The target was immunity protein 35 of a polymorphic toxin system from Streptosporangiaceae, or possibly one domain of that protein.

Target sequence: MPATPMRAPDESAARHQRLVRLGLEVSRHRPARLIRRPNGQWALTVGTETVYCAGAEGVYAYVTHHGLILSPANDEGILHAATHLAGGFTR

Starting minibinder, 87 residues: MSEEEKKEEKKEARKFLNKALKMVKKGLKKVSKEDVEEVYKMFKEGGSERQVRTMEEARNIANGNPKIALKFMAQVIALYLEELEEQ

Here is the predicted structure of the unmutated complex.
Amino acid sequence: MPATPMRAPDESAARHQRLVRLGLEVSRHRPARLIRRPNGQWALTVGTETVYCAGAEGVYAYVTHHGLILSPANDEGILHAATHLAGGFTR
Amino acid sequence: MSEEEKKEEKKEARKFLNKALKMVKKGLKKVSKEDVEEVYKMFKEGGSERQVRTMEEARNIANGNPKIALKFMAQVIALYLEELEEQ
């Protein structure tokens, strides 16, 4: 495989992988659907929420479609973001 | 709020967000902490409270790396523009 610097395609794969992980965690509790938008951006839909993975160069975060940052997109952050998405209206 | 006031508010918000995005893209050419602070100041002066908090969080997550902060800011501003066009 060619040794290519991490650029936009590699960043897309990194964001996609992080959304897949979040989707798997949310799916333990409620339906979550991963889609690819026409603009090439991955999105995770959970109820009325749409979540993206933003960031670059190994530093990523989950962000809602309103631009609210839920958490870093790391192991601990996945649990925090999934808790928000799974229980966002239980009160 | 009248239809004319809503249309003018949307037009002004679009102009502000596009200006902020241009500043971020300019900052990505010469990546510096000053560019991050300029974008943050733009939102402090012209953005909503939610937008200001998110720009501050973007700086915090980037942990002093201005390239990462600017890339976060660009992605979030793009979401703001999409949100605006849905109204």

The site combined strands and loops. The target's strands presented small side chains at Ala54, Ala56, Val59, Ala61 and Val63, along with Arg37, Gln41 and Tyr52. Its loops supplied Glu57 and the stretch from His65 to Ile69. The binder met this surface with its third and fourth helices.

All structures and outcomes here were predicted by computation, and none was measured. Each step mutated the best design so far, called the parent sequence, and was compared with it.

The first step combined Arg50Ser and Ala58Tyr in the binder's third helix, and it ranked lower. Arg50 had only brushed target His66, and serine made no lasting contact. Tyr58 packed against target Ile69 more fully than alanine had, but binder Lys71 lost its salt bridge to target Glu57, and binder Leu79 left target Val63. Neither mutation could be blamed separately.

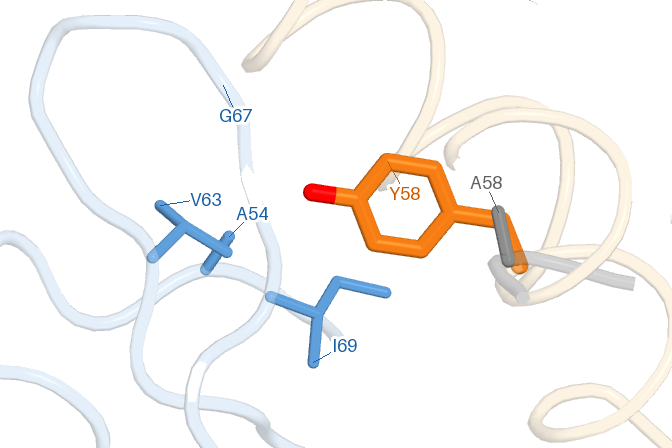
Ala58Tyr is shown with the old side chain in gray, the new one in orange, and target Ala54, Val63, Gly67 and Ile69 in blue. In every panel, a dashed line is a polar contact in that particular model; the text follows the consensus of the predictions, so the two can differ.

Ile68Glu and Phe72Ile, both in the fourth helix, together scored far below the parent sequence. Ile68 had rested on target Val59, while Phe72 had covered target Ala54, Gly55 and Val59 through Ala61. The variant could not be placed reliably on the target. A charge beside this nonpolar patch, a shorter branched side chain over it, or both may have been responsible.

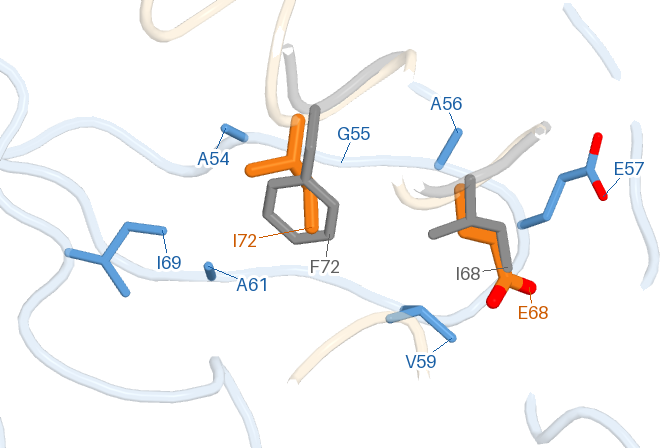
Phe72Ile and Ile68Glu are shown with target Ala54, Gly55, Val59 and Ala61.

For Thr54Asn, in the third helix, the predicted effect was strongly negative. Threonine had hydrogen-bonded to the backbone of target Gly67 and packed against Ile69. Asparagine also forms hydrogen bonds, but has a different shape and no methyl group. With no dependable model of the complex, the cause remained uncertain.

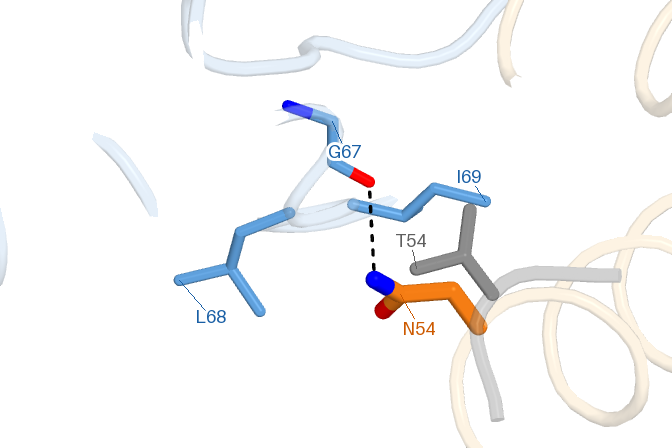
Thr54Asn appears beside target Gly67, Leu68 and Ile69.

Tyr80His, in the fourth helix, ranked lower. Tyrosine had merely grazed target His66 and Gly67, whereas histidine hydrogen-bonded to the His66 backbone and lay against Gly67. These apparent gains did not explain the result.

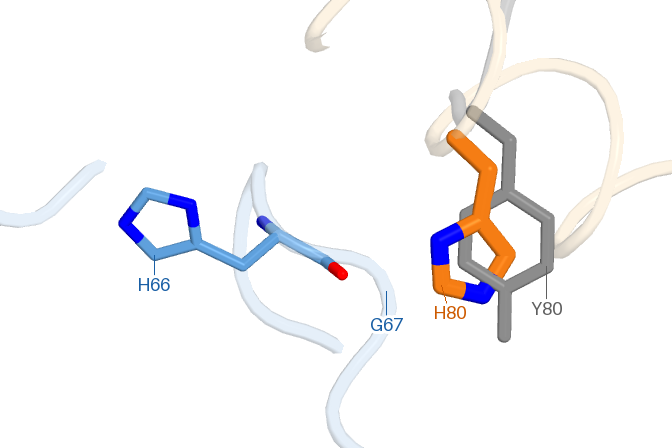
Tyr80His is drawn with target His66 and Gly67.

The next step paired Thr54Gln in the third helix with Leu79Thr in the fourth. It scored above the parent sequence, and both mutations were carried forward. Gln54 lay along target Gly67 and Leu68, bonding to the backbone of Ile69 instead of Gly67. Leu79 had packed against target Tyr52 and Val63; the smaller, polar threonine kept Tyr52, met His65 and bonded to the Gly67 backbone. Elsewhere, binder Asn65 gained a hydrogen bond to target Glu57, while binder Lys71 lost its salt bridge there. This step alone could not divide the credit.

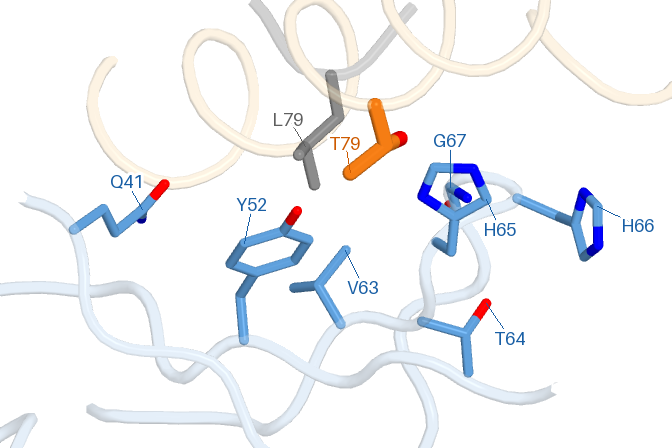
Leu79Thr is shown among target Tyr52, Val63, His65 and Gly67.

Thr79Leu restored the original residue while keeping Gln54, and it ranked far lower. Leucine returned to target Val63 but, having no hydroxyl, lost the hydrogen bond to Gly67. The bond from binder Asn65 to target Glu57 also disappeared. This reversal isolated position 79 and showed that threonine mattered in the presence of Gln54, probably because a small polar group suited the loop backbone.

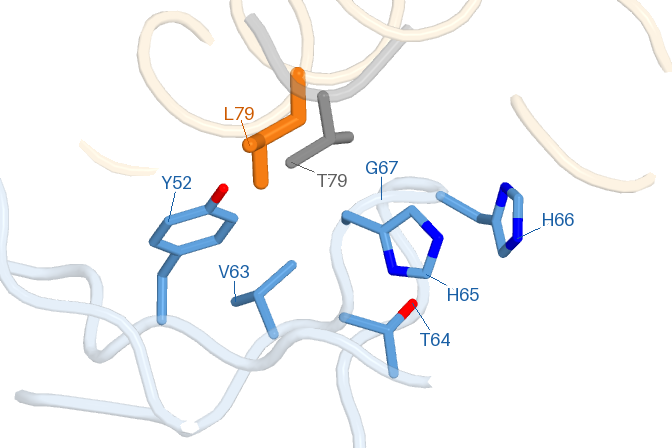
Thr79Leu is shown among target Tyr52, Val63, His65 and Gly67.

Phe72Met had a positive predicted effect and entered the parent sequence. Methionine covered the same target strand residues as phenylalanine, while binder Ile61 gained packing with target Pro72, and binder Val76 with target Val63. A flexible hydrophobic chain in place of a rigid ring may have let both helices settle more closely.

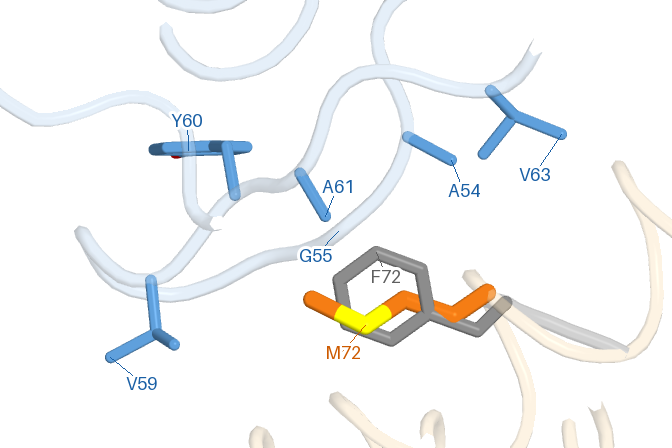
Phe72Met appears with target Ala54, Gly55, Val59, Tyr60 and Ala61.

Gln54Asn scored far below its parent sequence. Glutamine had packed against target Leu68 and bonded to the Ile69 backbone. Asparagine, one methylene shorter, engaged Gly67 instead. The amide group was the same in both, so its reach and placement probably mattered.

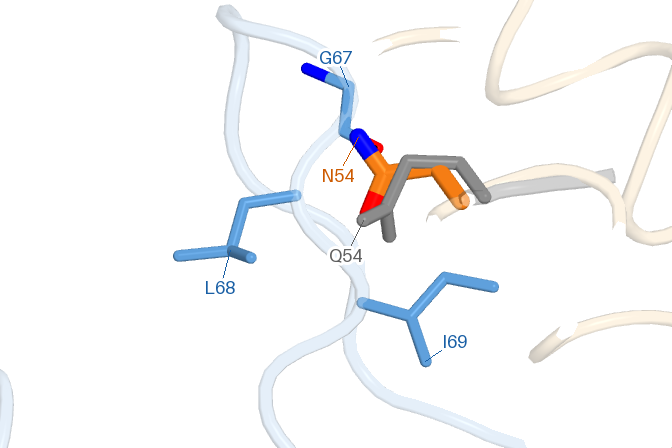
Gln54Asn is drawn beside target Gly67, Leu68 and Ile69.

With Ile68Tyr, the design ranked far lower. Isoleucine had fitted against target Ala56 and Val59, and the tyrosine variant gave no trustworthy bound arrangement. A large ring with a polar tip may have been a poor match for those small nonpolar side chains.

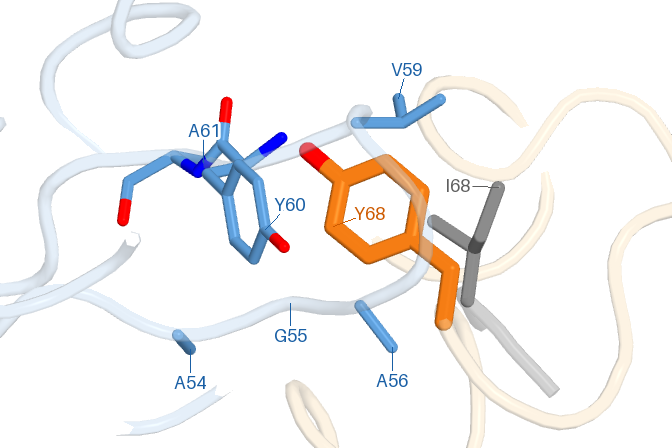
Ile68Tyr is shown with target Gly55, Ala56 and Val59.

Thr79Ser ranked higher and became the new parent sequence. Threonine had touched target Tyr52 and His65 and bonded to the Gly67 backbone. Serine kept His65, gave up Tyr52 and bonded to the backbone of Thr64. Removing the methyl group plausibly freed the hydroxyl to find a better position, even at the cost of some packing.

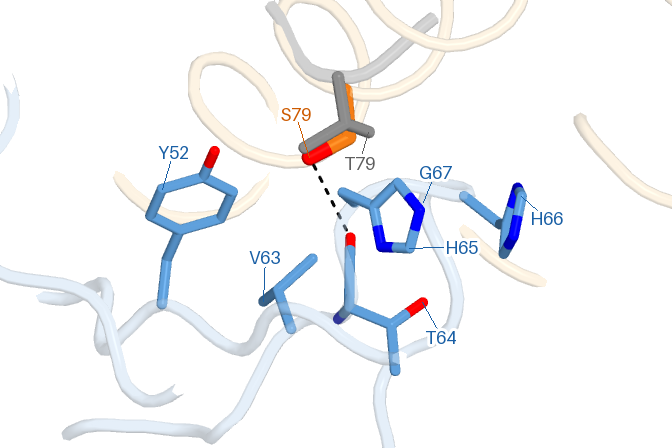
Thr79Ser appears among target Tyr52, Thr64, His65 and Gly67.

The predicted effect of Glu83Tyr, near the end of the fourth helix, was negative. Glutamate had both touched and hydrogen-bonded to target His66. Tyrosine lay against His65 and His66 without that bond, and binder Tyr80 lost its packing with target Gly67. The broader aromatic contact apparently did not repay these losses.

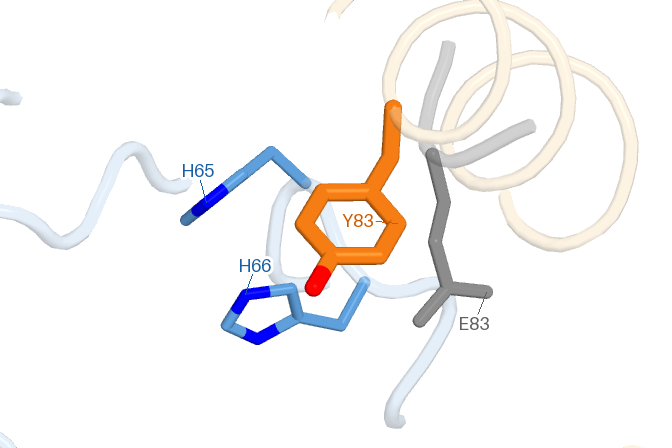
Glu83Tyr is drawn with target His65 and His66.

Arg50Met scored about level with the parent sequence and was not kept. Arginine had by now formed a hydrogen bond to the backbone of target His66, while methionine found no consistent partner. That bond seemed to be worth little, as is common for long side chains that can interact with water instead.

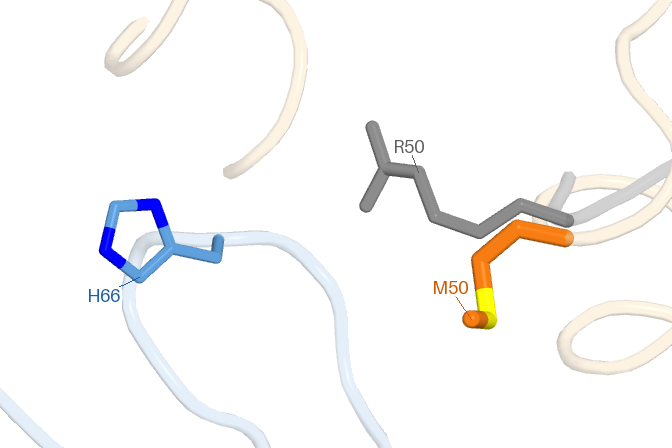
Arg50Met is shown with target His66.

Tyr80His was tried again on the current parent sequence, and it ranked far lower. Here tyrosine had packed against target His66 and Gly67, whereas histidine only skimmed the loop. Binder Gln54 also shifted from target Leu68 and Ile69 to Gly67. The penalty exceeded the earlier one, perhaps because the tyrosine had become a closer part of the interface.

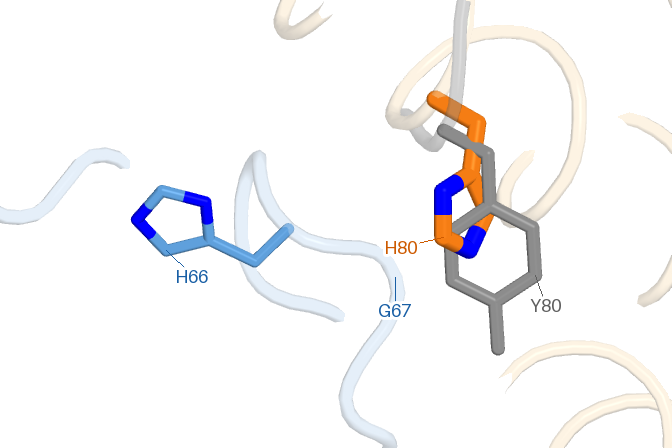
Tyr80His appears beside target His66 and Gly67.

Gln75Glu and Glu83Tyr, both in the fourth helix, together had a strongly negative predicted effect. Position 75 exchanged a hydrogen bond to target Gln41 for a salt bridge to Arg37, and Tyr83 again lacked the bond to target His66. Hydrogen bonds from binder Ser79 to target Thr64 and from binder Glu82 to target Tyr52 were also lost. Glu83Tyr alone had cost less, suggesting that Gln75Glu added to the penalty.

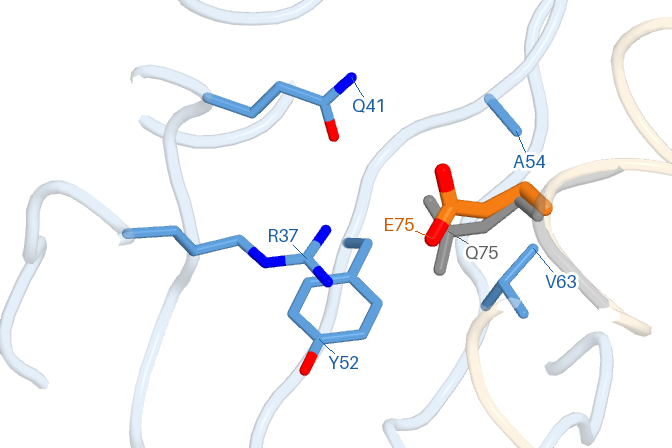
Gln75Glu is shown with target Arg37, Gln41, Tyr52, Ala54 and Val63.

Ser79Ile scored far below the parent sequence. Isoleucine touched target Tyr52, Val63, His65 and His66 but could not supply serine's bond to the Thr64 backbone. Farther along the binder, Asn65 lost target Glu57, and Lys67 and Ile68 lost target Ala56. As with leucine, nonpolar bulk here seemed to disturb the fit well beyond its own neighbors.

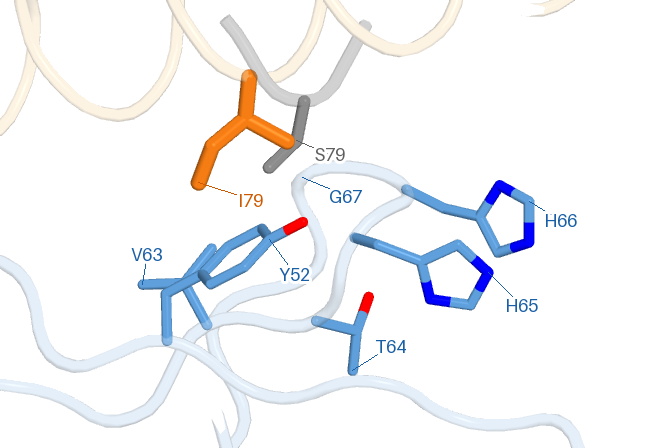
Ser79Ile is drawn among target Tyr52, Val63, Thr64, His65 and His66.

Tyr80Leu ranked lower. Where the ring had rested on target His66 and Gly67, leucine scarcely reached His66. Binder Gln54 again left target Leu68 and Ile69, and binder Met72 lost target Gly55. Neither a smaller ring nor an aliphatic group had matched tyrosine, which suggested that its size and shape suited this loop.

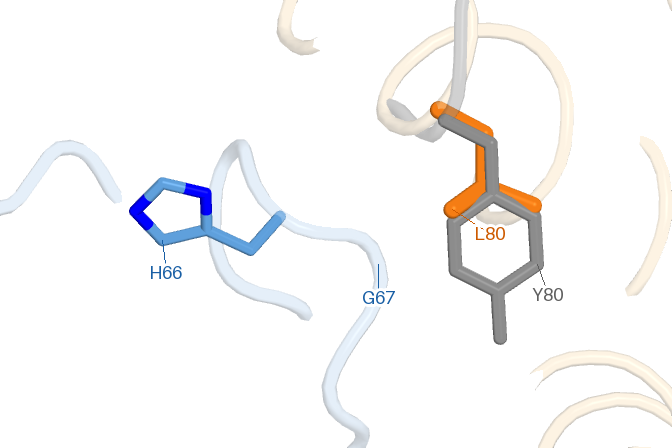
Tyr80Leu is shown beside target His66 and Gly67.

For Ile68Val the predicted effect was roughly neutral, and isoleucine stayed. Valine preserved the packing against target Ala56 and Val59. Both side chains are compact, branched and nonpolar, and the extra carbon appeared dispensable.

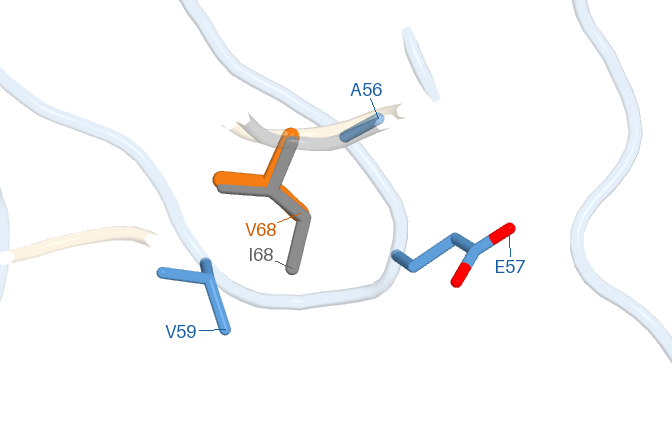
Ile68Val appears with target Ala56, Glu57 and Val59.

Gln75Glu on its own ranked far lower. Packing against target Tyr52, Ala54 and Val63 persisted, but the hydrogen bond to Gln41 again gave way to a salt bridge with Arg37. Binder Lys71 also came near the like charge of target Arg15. Stripping water from a carboxylate in such packed surroundings may have cost more than the salt bridge returned.

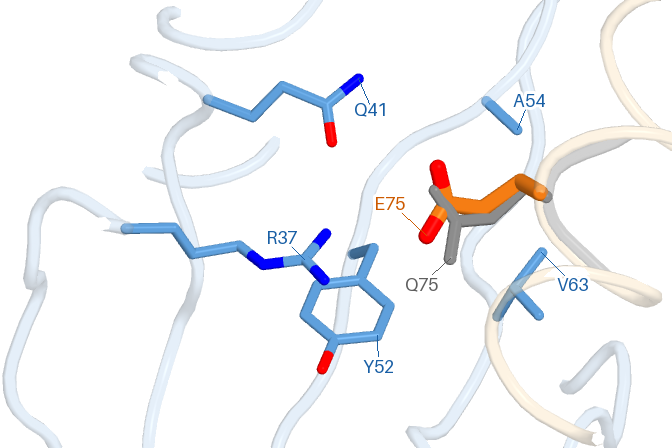
Gln75Glu is drawn among target Arg37, Gln41, Tyr52, Ala54 and Val63.

The best design overall differed from the start by Thr54Gln, Phe72Met and Leu79Ser. It ranked far higher than the starting binder, and its interface was predicted with confidence.

Final sequence: MSEEEKKEEKKEARKFLNKALKMVKKGLKKVSKEDVEEVYKMFKEGGSERQVRQMEEARNIANGNPKIALKMMAQVIASYLEELEEQ

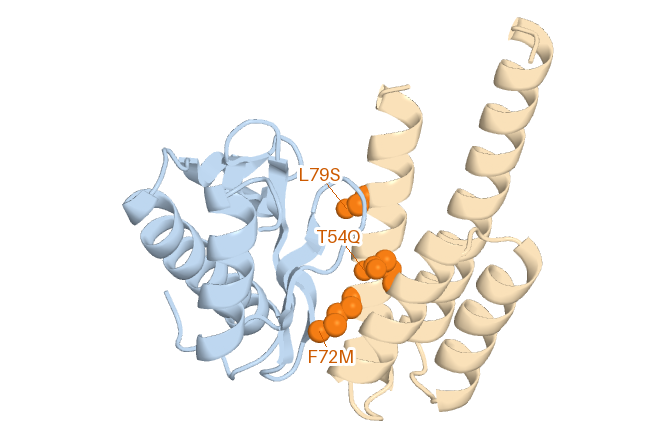
The whole final complex is shown with the target in pale blue, the binder in pale orange, and the side chains changed by Thr54Gln, Phe72Met and Leu79Ser as orange spheres.

Over the target's strands, the predictions favored well-fitted, uncharged side chains from the binder's fourth helix. These were a compact isoleucine or valine at 68, a flexible methionine at 72, and a glutamine at 75 that could both pack and bond to target Gln41. Binder Val76 added packing, and salt bridges joined binder Lys67 to target Glu57 and binder Glu82 to target Arg37, although those positions were never varied.

From target Thr64 to Ile69, the predictions favored well-placed hydrogen bonds to the backbone. The clearest case was a small hydroxyl side chain at binder position 79, with serine ahead of threonine. Glutamine at 54 reached the target's Ile69 backbone, though its own advantage over threonine was not established. Tyrosine at 80 and glutamate at 83 were preferred beside target His66, while position 50 tolerated methionine. The binder choices to avoid, by these predictions, were asparagine at 54, tyrosine at 68, glutamate at 68 paired with isoleucine at 72, glutamate at 75, bulky nonpolar groups at 79, histidine or leucine at 80, and tyrosine at 83.